The target was a bacterial secondary thiamine-phosphate synthase enzyme.

Target sequence: MRLIRAELELHTHEAFEVQDVTAAVLRQVERAGLRDGLVHIASRHTTAAVVINEYEPNLLEDLGRWLRDIVPAGGWKHDALARSLPGEPENTRAHLAAMLLGPSQTVAVSGGALALGTWQRLLFVELDGPRRRSLALTLWGEFARGAEKEG

Starting binder sequence: EFDKEDLTVDAYIKNPSELKEGENKPKNLTLILEKKDDEDEYSKAILADIDSFTYKDGKITVIFTFDDKKYEITLSPETAKFSSDDFKDAKELN

Co-folded model of the target and the binder:
């Protein structure tokens, strides 16, 4: 059993945005040679989230609407901090949405592949963009010896 | 913090059957910049900003942004695998 760490940097361009990071995570599993084990994918940000669901444009629009409906604008005490600090956004809604969605996911790796169902994708959810963001990946398990080009 | 001279550019076509001559949707492409390292305990990668990509004569040409500059690279896509080239083969655009 070994542990390897990877970091994935990405850039977002809109206030609310969902990016499919499944292929990027799989690349890190392949690059490290993880055969059987787990990959943990964690946001390092309080205003972003990591979820597993379908990557479908209408569902993603529904997600954005749902979050706006259940986390209303205005009246948040945390926003008072932003009003007292130059350049700080009033982004309490993003923090609360991030708490609801969660900052991390764990996916099993079997035979060097992510154990995801046909419709499941690893999704990075931007809630306070545009921003430069990072994901911390922890790969743990059984690795191939000489972990390259085993395709 | 990446020195571009030490990076590879790795490309993955999400839906190869949707690939067509000319301009393609950037979200059908995953483009990753990876540091060349001898050590396997820790790695860094960047999911690149894709401005556009086109397909012609079996190759993709990708315009992407790195460190606030635009670059162009041409890669030969592979089915179900990442295609790789060195960042040094990318052309910086004006």
């Amino acid at each position: 059993m070994r542990l390897i760490r990877a970091e994935l940097e990405l850039h977002t361009h809109e206030a609310f945005e969902v990016q499919d990071v499944t292929a990027a995570v799989l690349r890190q599993v392949e690059r490290a040679g993880l055969r059987d084990g787990l990959v943990h994918i964690a946001s390092r940000h309080t205003t972003a989230a990591v979820v597993i669901n379908e990557y479908e444009p209408n569902l993603l629009e529904d997600l954005g609407r749902w979050l706006r409906d259940i986390v209303p604008a205005g009246g948040w005490k945390h926003d008072a901090l932003a009003r007292s600090l130059p350049g700080e956004p009033e982004n309490t809604r993003a923090h609360l949405a991030a708490m609801l969605l969660g900052p991390s996911q764990t996916v099993a790796v079997s035979g060097g592949a992510l154990a995801l169902g046909t419709w499941q994708r690893l999704l990075f959810v931007e809630l306070d963009g545009p921003r430069r963001r990072s994901l911390a990946l922890t790969l743990w398990g059984e690795f191939a010896r000489g972990a390259e080009k085993e395709g | 913090e990446f020195d571009k001279e030490d990076l590879t550019v790795d490309a993955y076509i999400k839906n190869p059957s949707e690939l067509k001559e000319g301009e393609n949707k950037p979200k059908n492409l995953t483009l990753i910049l990876e540091k060349k390292d001898d050590e396997d305990e820790y790695s860094k990668a960047i999911l690149a900003d894709i401005d556009s990509f086109t397909y012609k004569d079996g190759k993709i040409t990708v315009i992407f942004t790195f460190d606030d500059k635009k670059y162009e690279i041409t890669l030969s896509p592979e089915t179900a695998k990442f295609s790789s080239d060195d960042f040094k083969d990318a052309k910086e655009l004006n």

The structures and binding outcomes described here are all computer predictions, not measurements.

The first mutant combined p.Ser43Ile and p.Leu47Gln, and ranked lower than its parent, the starting design. Both positions lay in the binder's third strand, which paired through its backbone with a target strand. Ile43 packed against target Ile4, Ala6 and Ala32, but lost serine's backbone hydrogen bond to Arg5. Gln47 still paired with target Glu9, but traded leucine's packing on Leu10 for contacts with Asp20 and Val21. Either swap could have been responsible.

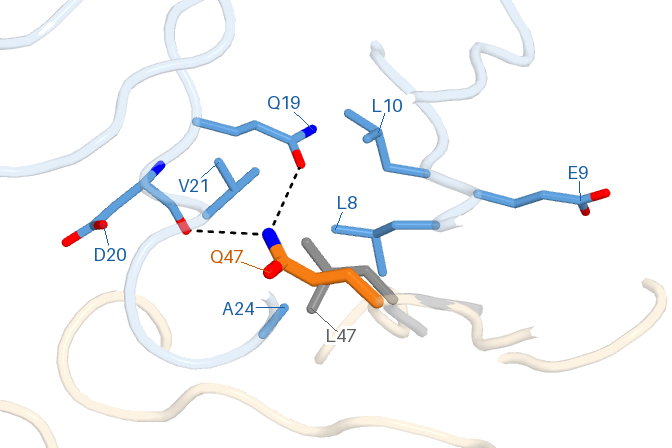
The p.Leu47Gln swap near target Glu9, Leu10, Asp20 and Val21, with the old side chain gray, the new one orange and target residues blue. The close-ups each come from a single predicted structure, whose polar contacts are dashed; a bond that most other predictions lack is treated as absent in the text.

With p.Phe82Tyr alone, predicted binding was reduced. Phe82 had reached from a binder loop to Ala23 and Arg27 on the target helix, whereas tyrosine made no lasting contact. Binder Lys81 also came close to the like-charged Arg27. The added hydroxyl may have made the ring harder to seat on this patch.

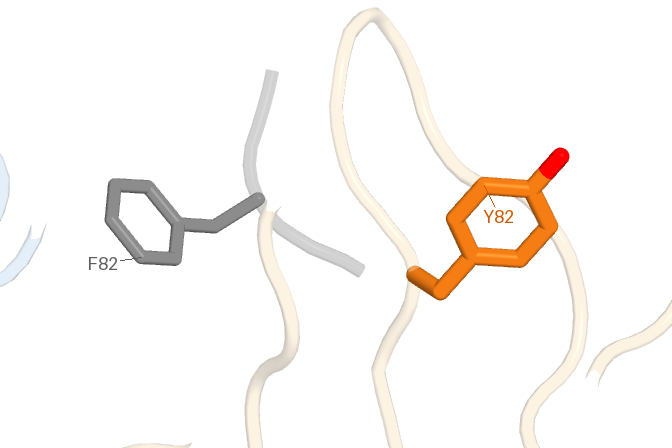
The p.Phe82Tyr swap, with the old binder laid onto the new pose and no target residue near enough to draw.

Pairing p.Ser43Ile with p.Pro77Met was predicted to be damaging. This time Ile43 kept its backbone bonds to target Arg5 and Glu7 while packing on Ile4, Ala6, Arg31 and Ala32, but binder Phe82 slipped off Arg27. Loop position 77 had no stable target contact with either side chain. Extra packing at 43 had again brought no net benefit, though its effect was never isolated.

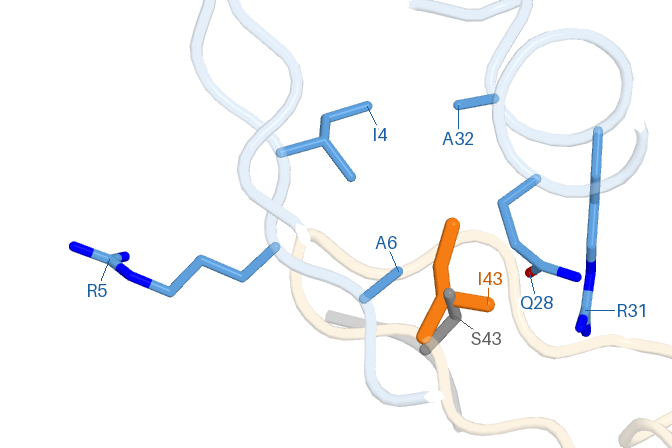
The p.Ser43Ile swap among target Ile4, Arg5, Ala6, Arg31 and Ala32.

The single swap p.Ala45Val ranked far lower. Valine preserved the third strand's backbone bonds to target Glu7 and Glu9 and added packing on Leu8 and Gln28. However, binder Glu34 lost its hydrogen bond to Gln28, and Asp49 its bond to His11. I would infer that there was little room between the target's strand and helix, so a branched side chain disturbed the surrounding fit.

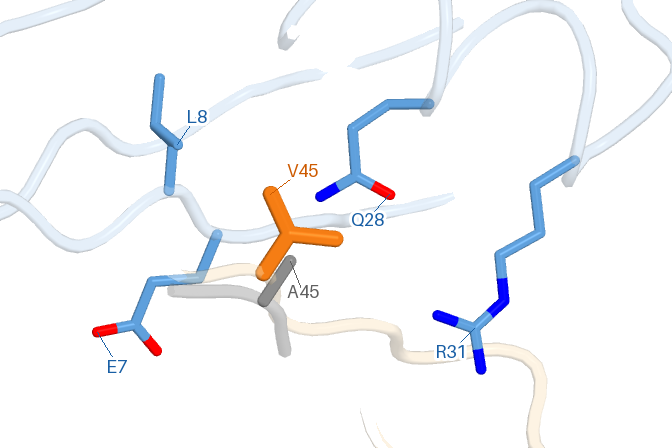
The p.Ala45Val swap beside target Glu7, Leu8, Gln28 and Arg31.

A mutant carrying p.Lys35Leu and p.Phe82Ile showed reduced predicted binding. In the second strand, Leu35 kept the hydrogen bond to target Arg31, which needed only the binder's backbone. Ile82 lost the ring's packing on Ala23 and Arg27, and new contacts from binder Asp10 and Tyr12 to the helix did not compensate. Position 82 seemed the likelier culprit, although the swaps were not separated.

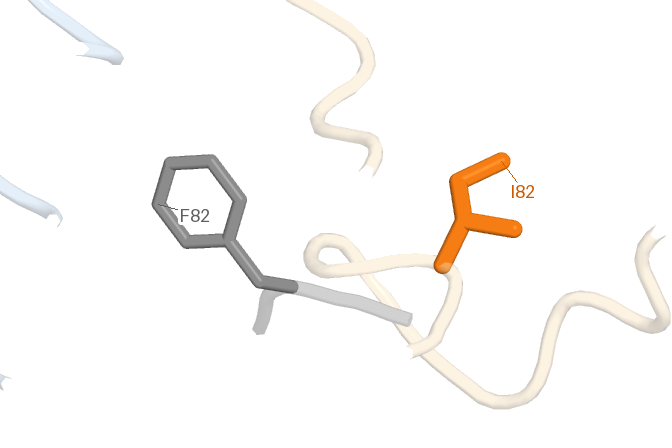
The p.Phe82Ile swap, with the old binder laid onto the new pose and no target residue within drawing range.

On its own, p.Ile46Thr was predicted to be severely damaging. Isoleucine in the third strand had rested against target Glu9, while the smaller, polar threonine only grazed Leu8 and Glu9. The binder's second strand also loosened from the helix, with Thr30, Glu34 and Lys35 losing contacts. Binder Lys44 gained a salt bridge to Glu9, but nonpolar packing from position 46 apparently mattered more.

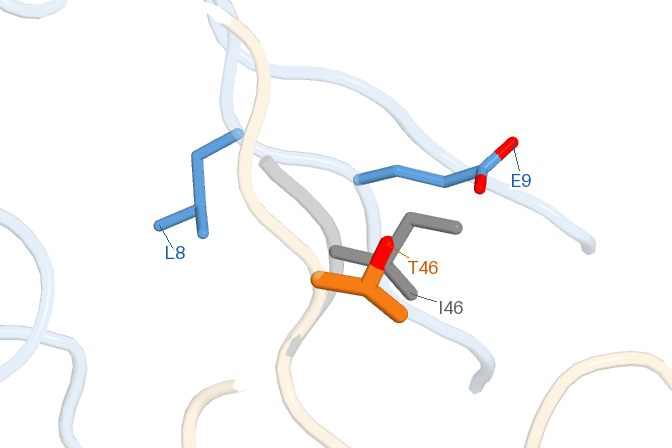
The p.Ile46Thr swap next to target Leu8 and Glu9.

Predicted binding fell steeply with p.Asp10Phe and p.Glu34Leu together. Asp10, in the binder's first strand, had formed a salt bridge with target Arg27. Glu34, in the second, had bridged to Arg27 and Arg31 and hydrogen-bonded to Gln28. Both replacements merely packed on Arg27, and binder Phe82 lost its hold there. Removing both carboxylates probably left the positively charged helix face poorly matched.

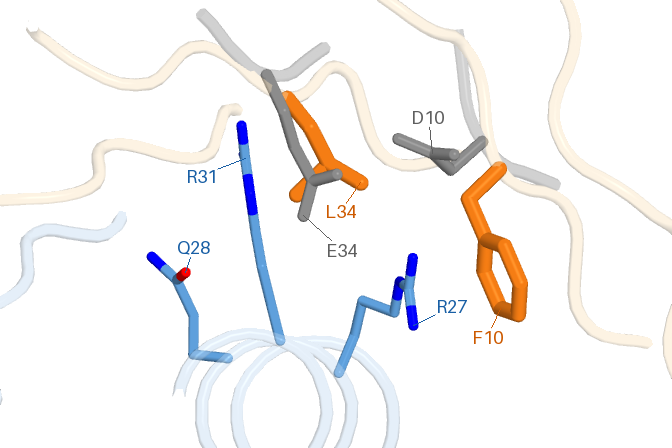
The p.Asp10Phe and p.Glu34Leu swaps facing target Arg27, Gln28 and Arg31.

The swap p.Glu41Asp left predicted binding essentially unchanged, and the parent was retained. This loop residue bonded to target Arg5 backbone to backbone, which the shorter acid could do equally well.

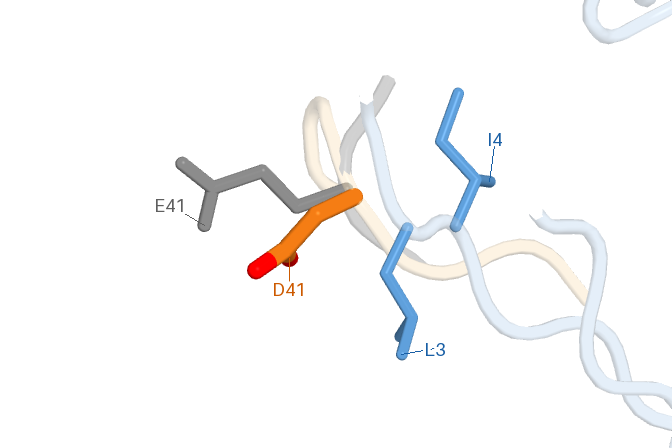
The p.Glu41Asp swap near target Leu3 and Ile4.

The combination of p.Asp10Leu and p.Ser76Ile ranked higher and became the new parent. Binder Leu10 replaced the salt bridge to target Arg27 with packing, plausible because arginine has a long aliphatic stem, and Glu34 remained to answer the charge. The backbone of binder Lys44 also gained a hydrogen bond to Arg31. Loop position 76 made no consistent target contact before or after, but an indirect contribution could not be excluded.

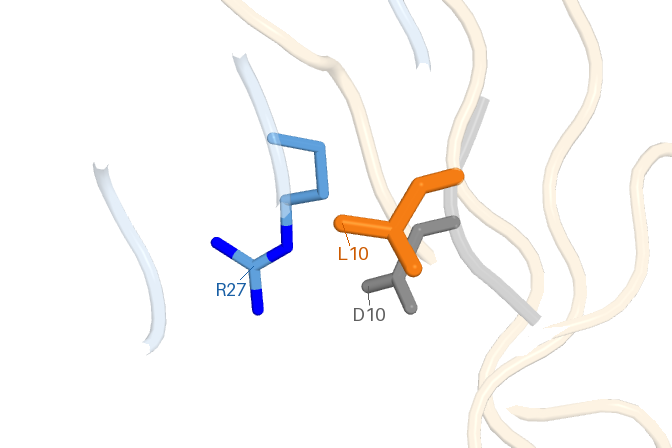
The p.Asp10Leu swap beside target Arg27.

On this parent, p.Ile46Ala with p.Phe82Tyr reduced predicted binding. Ala46 still packed on target Glu9, though with less nonpolar surface to offer. Tyr82 now reached Arg27, packing on it and hydrogen-bonding to its backbone, but did not keep phenylalanine's contact with Ala23. Binder Leu47 gained packing on Ala24. Tyrosine had thus missed Ala23 in both settings, although here the trimmed side chain at 46 might have shared the blame.

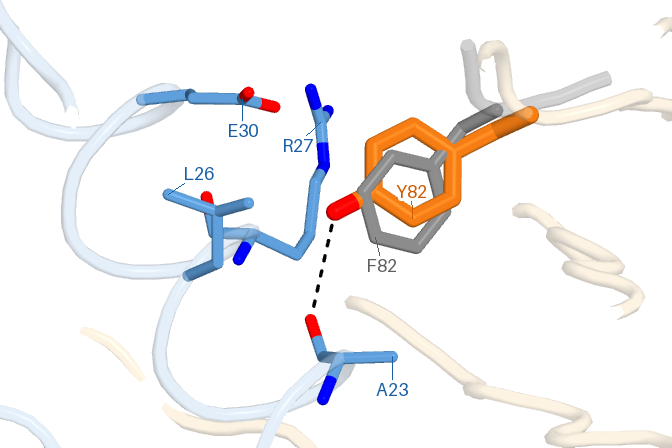
The p.Phe82Tyr swap near target Ala23, Leu26, Arg27 and Glu30.

Next, p.Tyr42Pro was predicted to be advantageous, and it was carried into the parent. Tyrosine, in the loop leading into the third strand, had packed on target Arg5 and Glu7 and hydrogen-bonded to Glu7. Proline packed on Arg5 and Ala6 instead. Binder Glu41 switched to bonding the Arg5 backbone through its side chain, and Lys44 left Glu7. The contacts alone did not explain the gain, but proline's restricted backbone may have set the loop up for strand pairing.

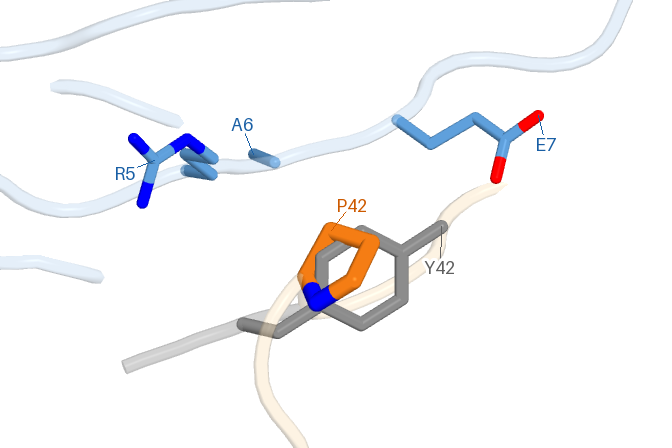
The p.Tyr42Pro swap alongside target Arg5, Ala6 and Glu7.

The p.Glu34Gly mutant ranked far below the parent, and no reliable bound arrangement was found. Glycine removed the side chain that had engaged target Arg27, Gln28 and Arg31, and it also tends to destabilize strands. This single swap marked Glu34 as a likely anchor.

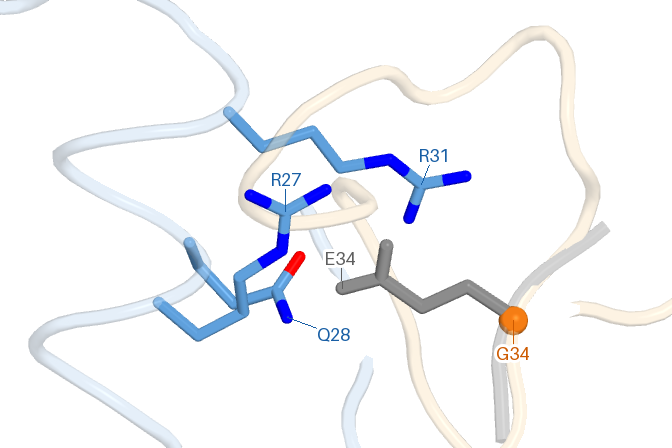
The p.Glu34Gly swap near target Arg27, Gln28 and Arg31, with the mutant laid onto the parent's pose.

Together, p.Glu34Gln and p.Lys35Trp sharply reduced predicted binding, again leaving the binder's placement uncertain. Glutamine kept glutamate's size but could not form its salt bridges to target Arg27 and Arg31. Tryptophan added bulk where the backbone of Lys35 had bonded to Arg31, and may have contributed. Still, every replacement at 34 had removed the charge, and each of those mutants had fared much worse.

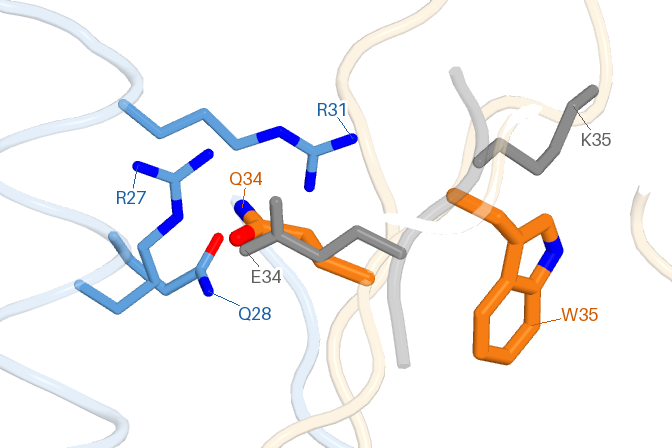
The p.Glu34Gln and p.Lys35Trp swaps near target Arg27, Gln28 and Arg31, with the mutant laid onto the parent's pose.

The mutant bearing p.Lys35Asp and p.Asp49Tyr ranked lower. Asp35 kept the backbone hydrogen bond to target Arg31 but gained no salt bridge to it. In the loop after the third strand, Tyr49 packed on target His13, to which aspartate had hydrogen-bonded. Losing that polar contact was one possible cause, and the charge reversal at 35 another.

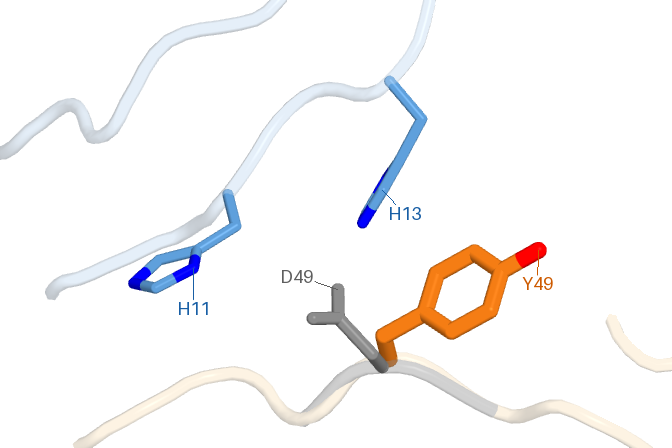
The p.Asp49Tyr swap beside target His11 and His13.

The swap p.Lys44His was predicted to be tolerated, with no clear gain, and was not kept. Histidine preserved this third-strand position's backbone bond to target Arg31 and added packing on Glu7, as did binder Pro42. More contact with Glu7 seemed to count for little.

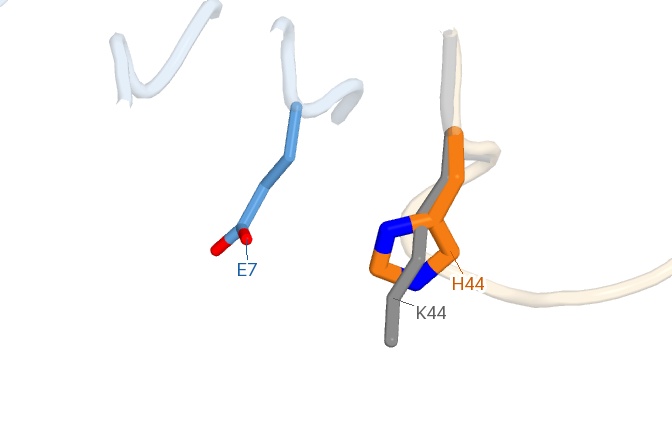
The p.Lys44His swap next to target Glu7.

Combining p.Lys27Phe with p.Leu47Tyr was predicted to be highly damaging, and gave no dependable model of the complex. Binder Lys27 had packed from a loop onto target Tyr55, while Leu47 had paired with Glu9 and packed on target Leu10. A large polar ring at 47 may have fitted that nonpolar site poorly, but the swap at 27 could also have been at fault.

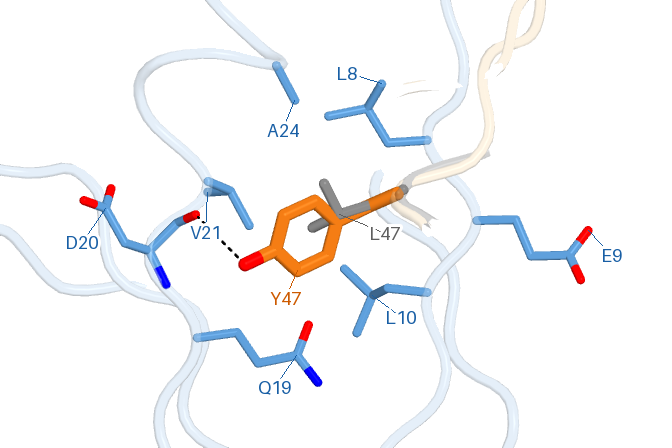
The p.Leu47Tyr swap near target Leu8, Glu9, Leu10, Asp20 and Val21.

The best design carried p.Asp10Leu, p.Tyr42Pro and p.Ser76Ile. It ranked far higher than the start, with a confidently predicted interface.

Final binder sequence: EFDKEDLTVLAYIKNPSELKEGENKPKNLTLILEKKDDEDEPSKAILADIDSFTYKDGKITVIFTFDDKKYEITLIPETAKFSSDDFKDAKELN

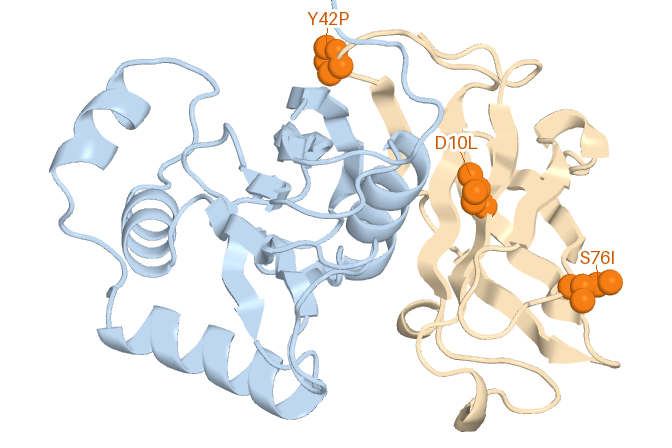
The whole final complex, with the target pale blue, the binder pale orange and the side chains that differ from the start as orange spheres.

The predictions favored a binder that paired with the target's strand at Arg5, Glu7 and Glu9 while covering the neighboring helix. Along the binder's pairing strand, they preferred a small residue at 45 and probably at 43, and nonpolar Ile46 and Leu47 against target Glu9 and Leu10. Proline suited position 42, and Asp49 seemed worth keeping for target His13. Positions 41 and 44 accepted the substitutes tried.

Against the helix, the clearest preference was for binder Glu34, whose negative charge met target Arg27 and Arg31. Around it, binder Tyr12, Thr30, Ile32 and Phe82 covered target Ala23, Ala24 and Arg27, and leucine at 10 appeared to suit Arg27, though it was only tested together with Ile76. The predictions argued against neutralizing Glu34, enlarging Ala45, making position 46 polar, or replacing Phe82 or Leu47. Added contacts tended not to help when they came at the expense of these.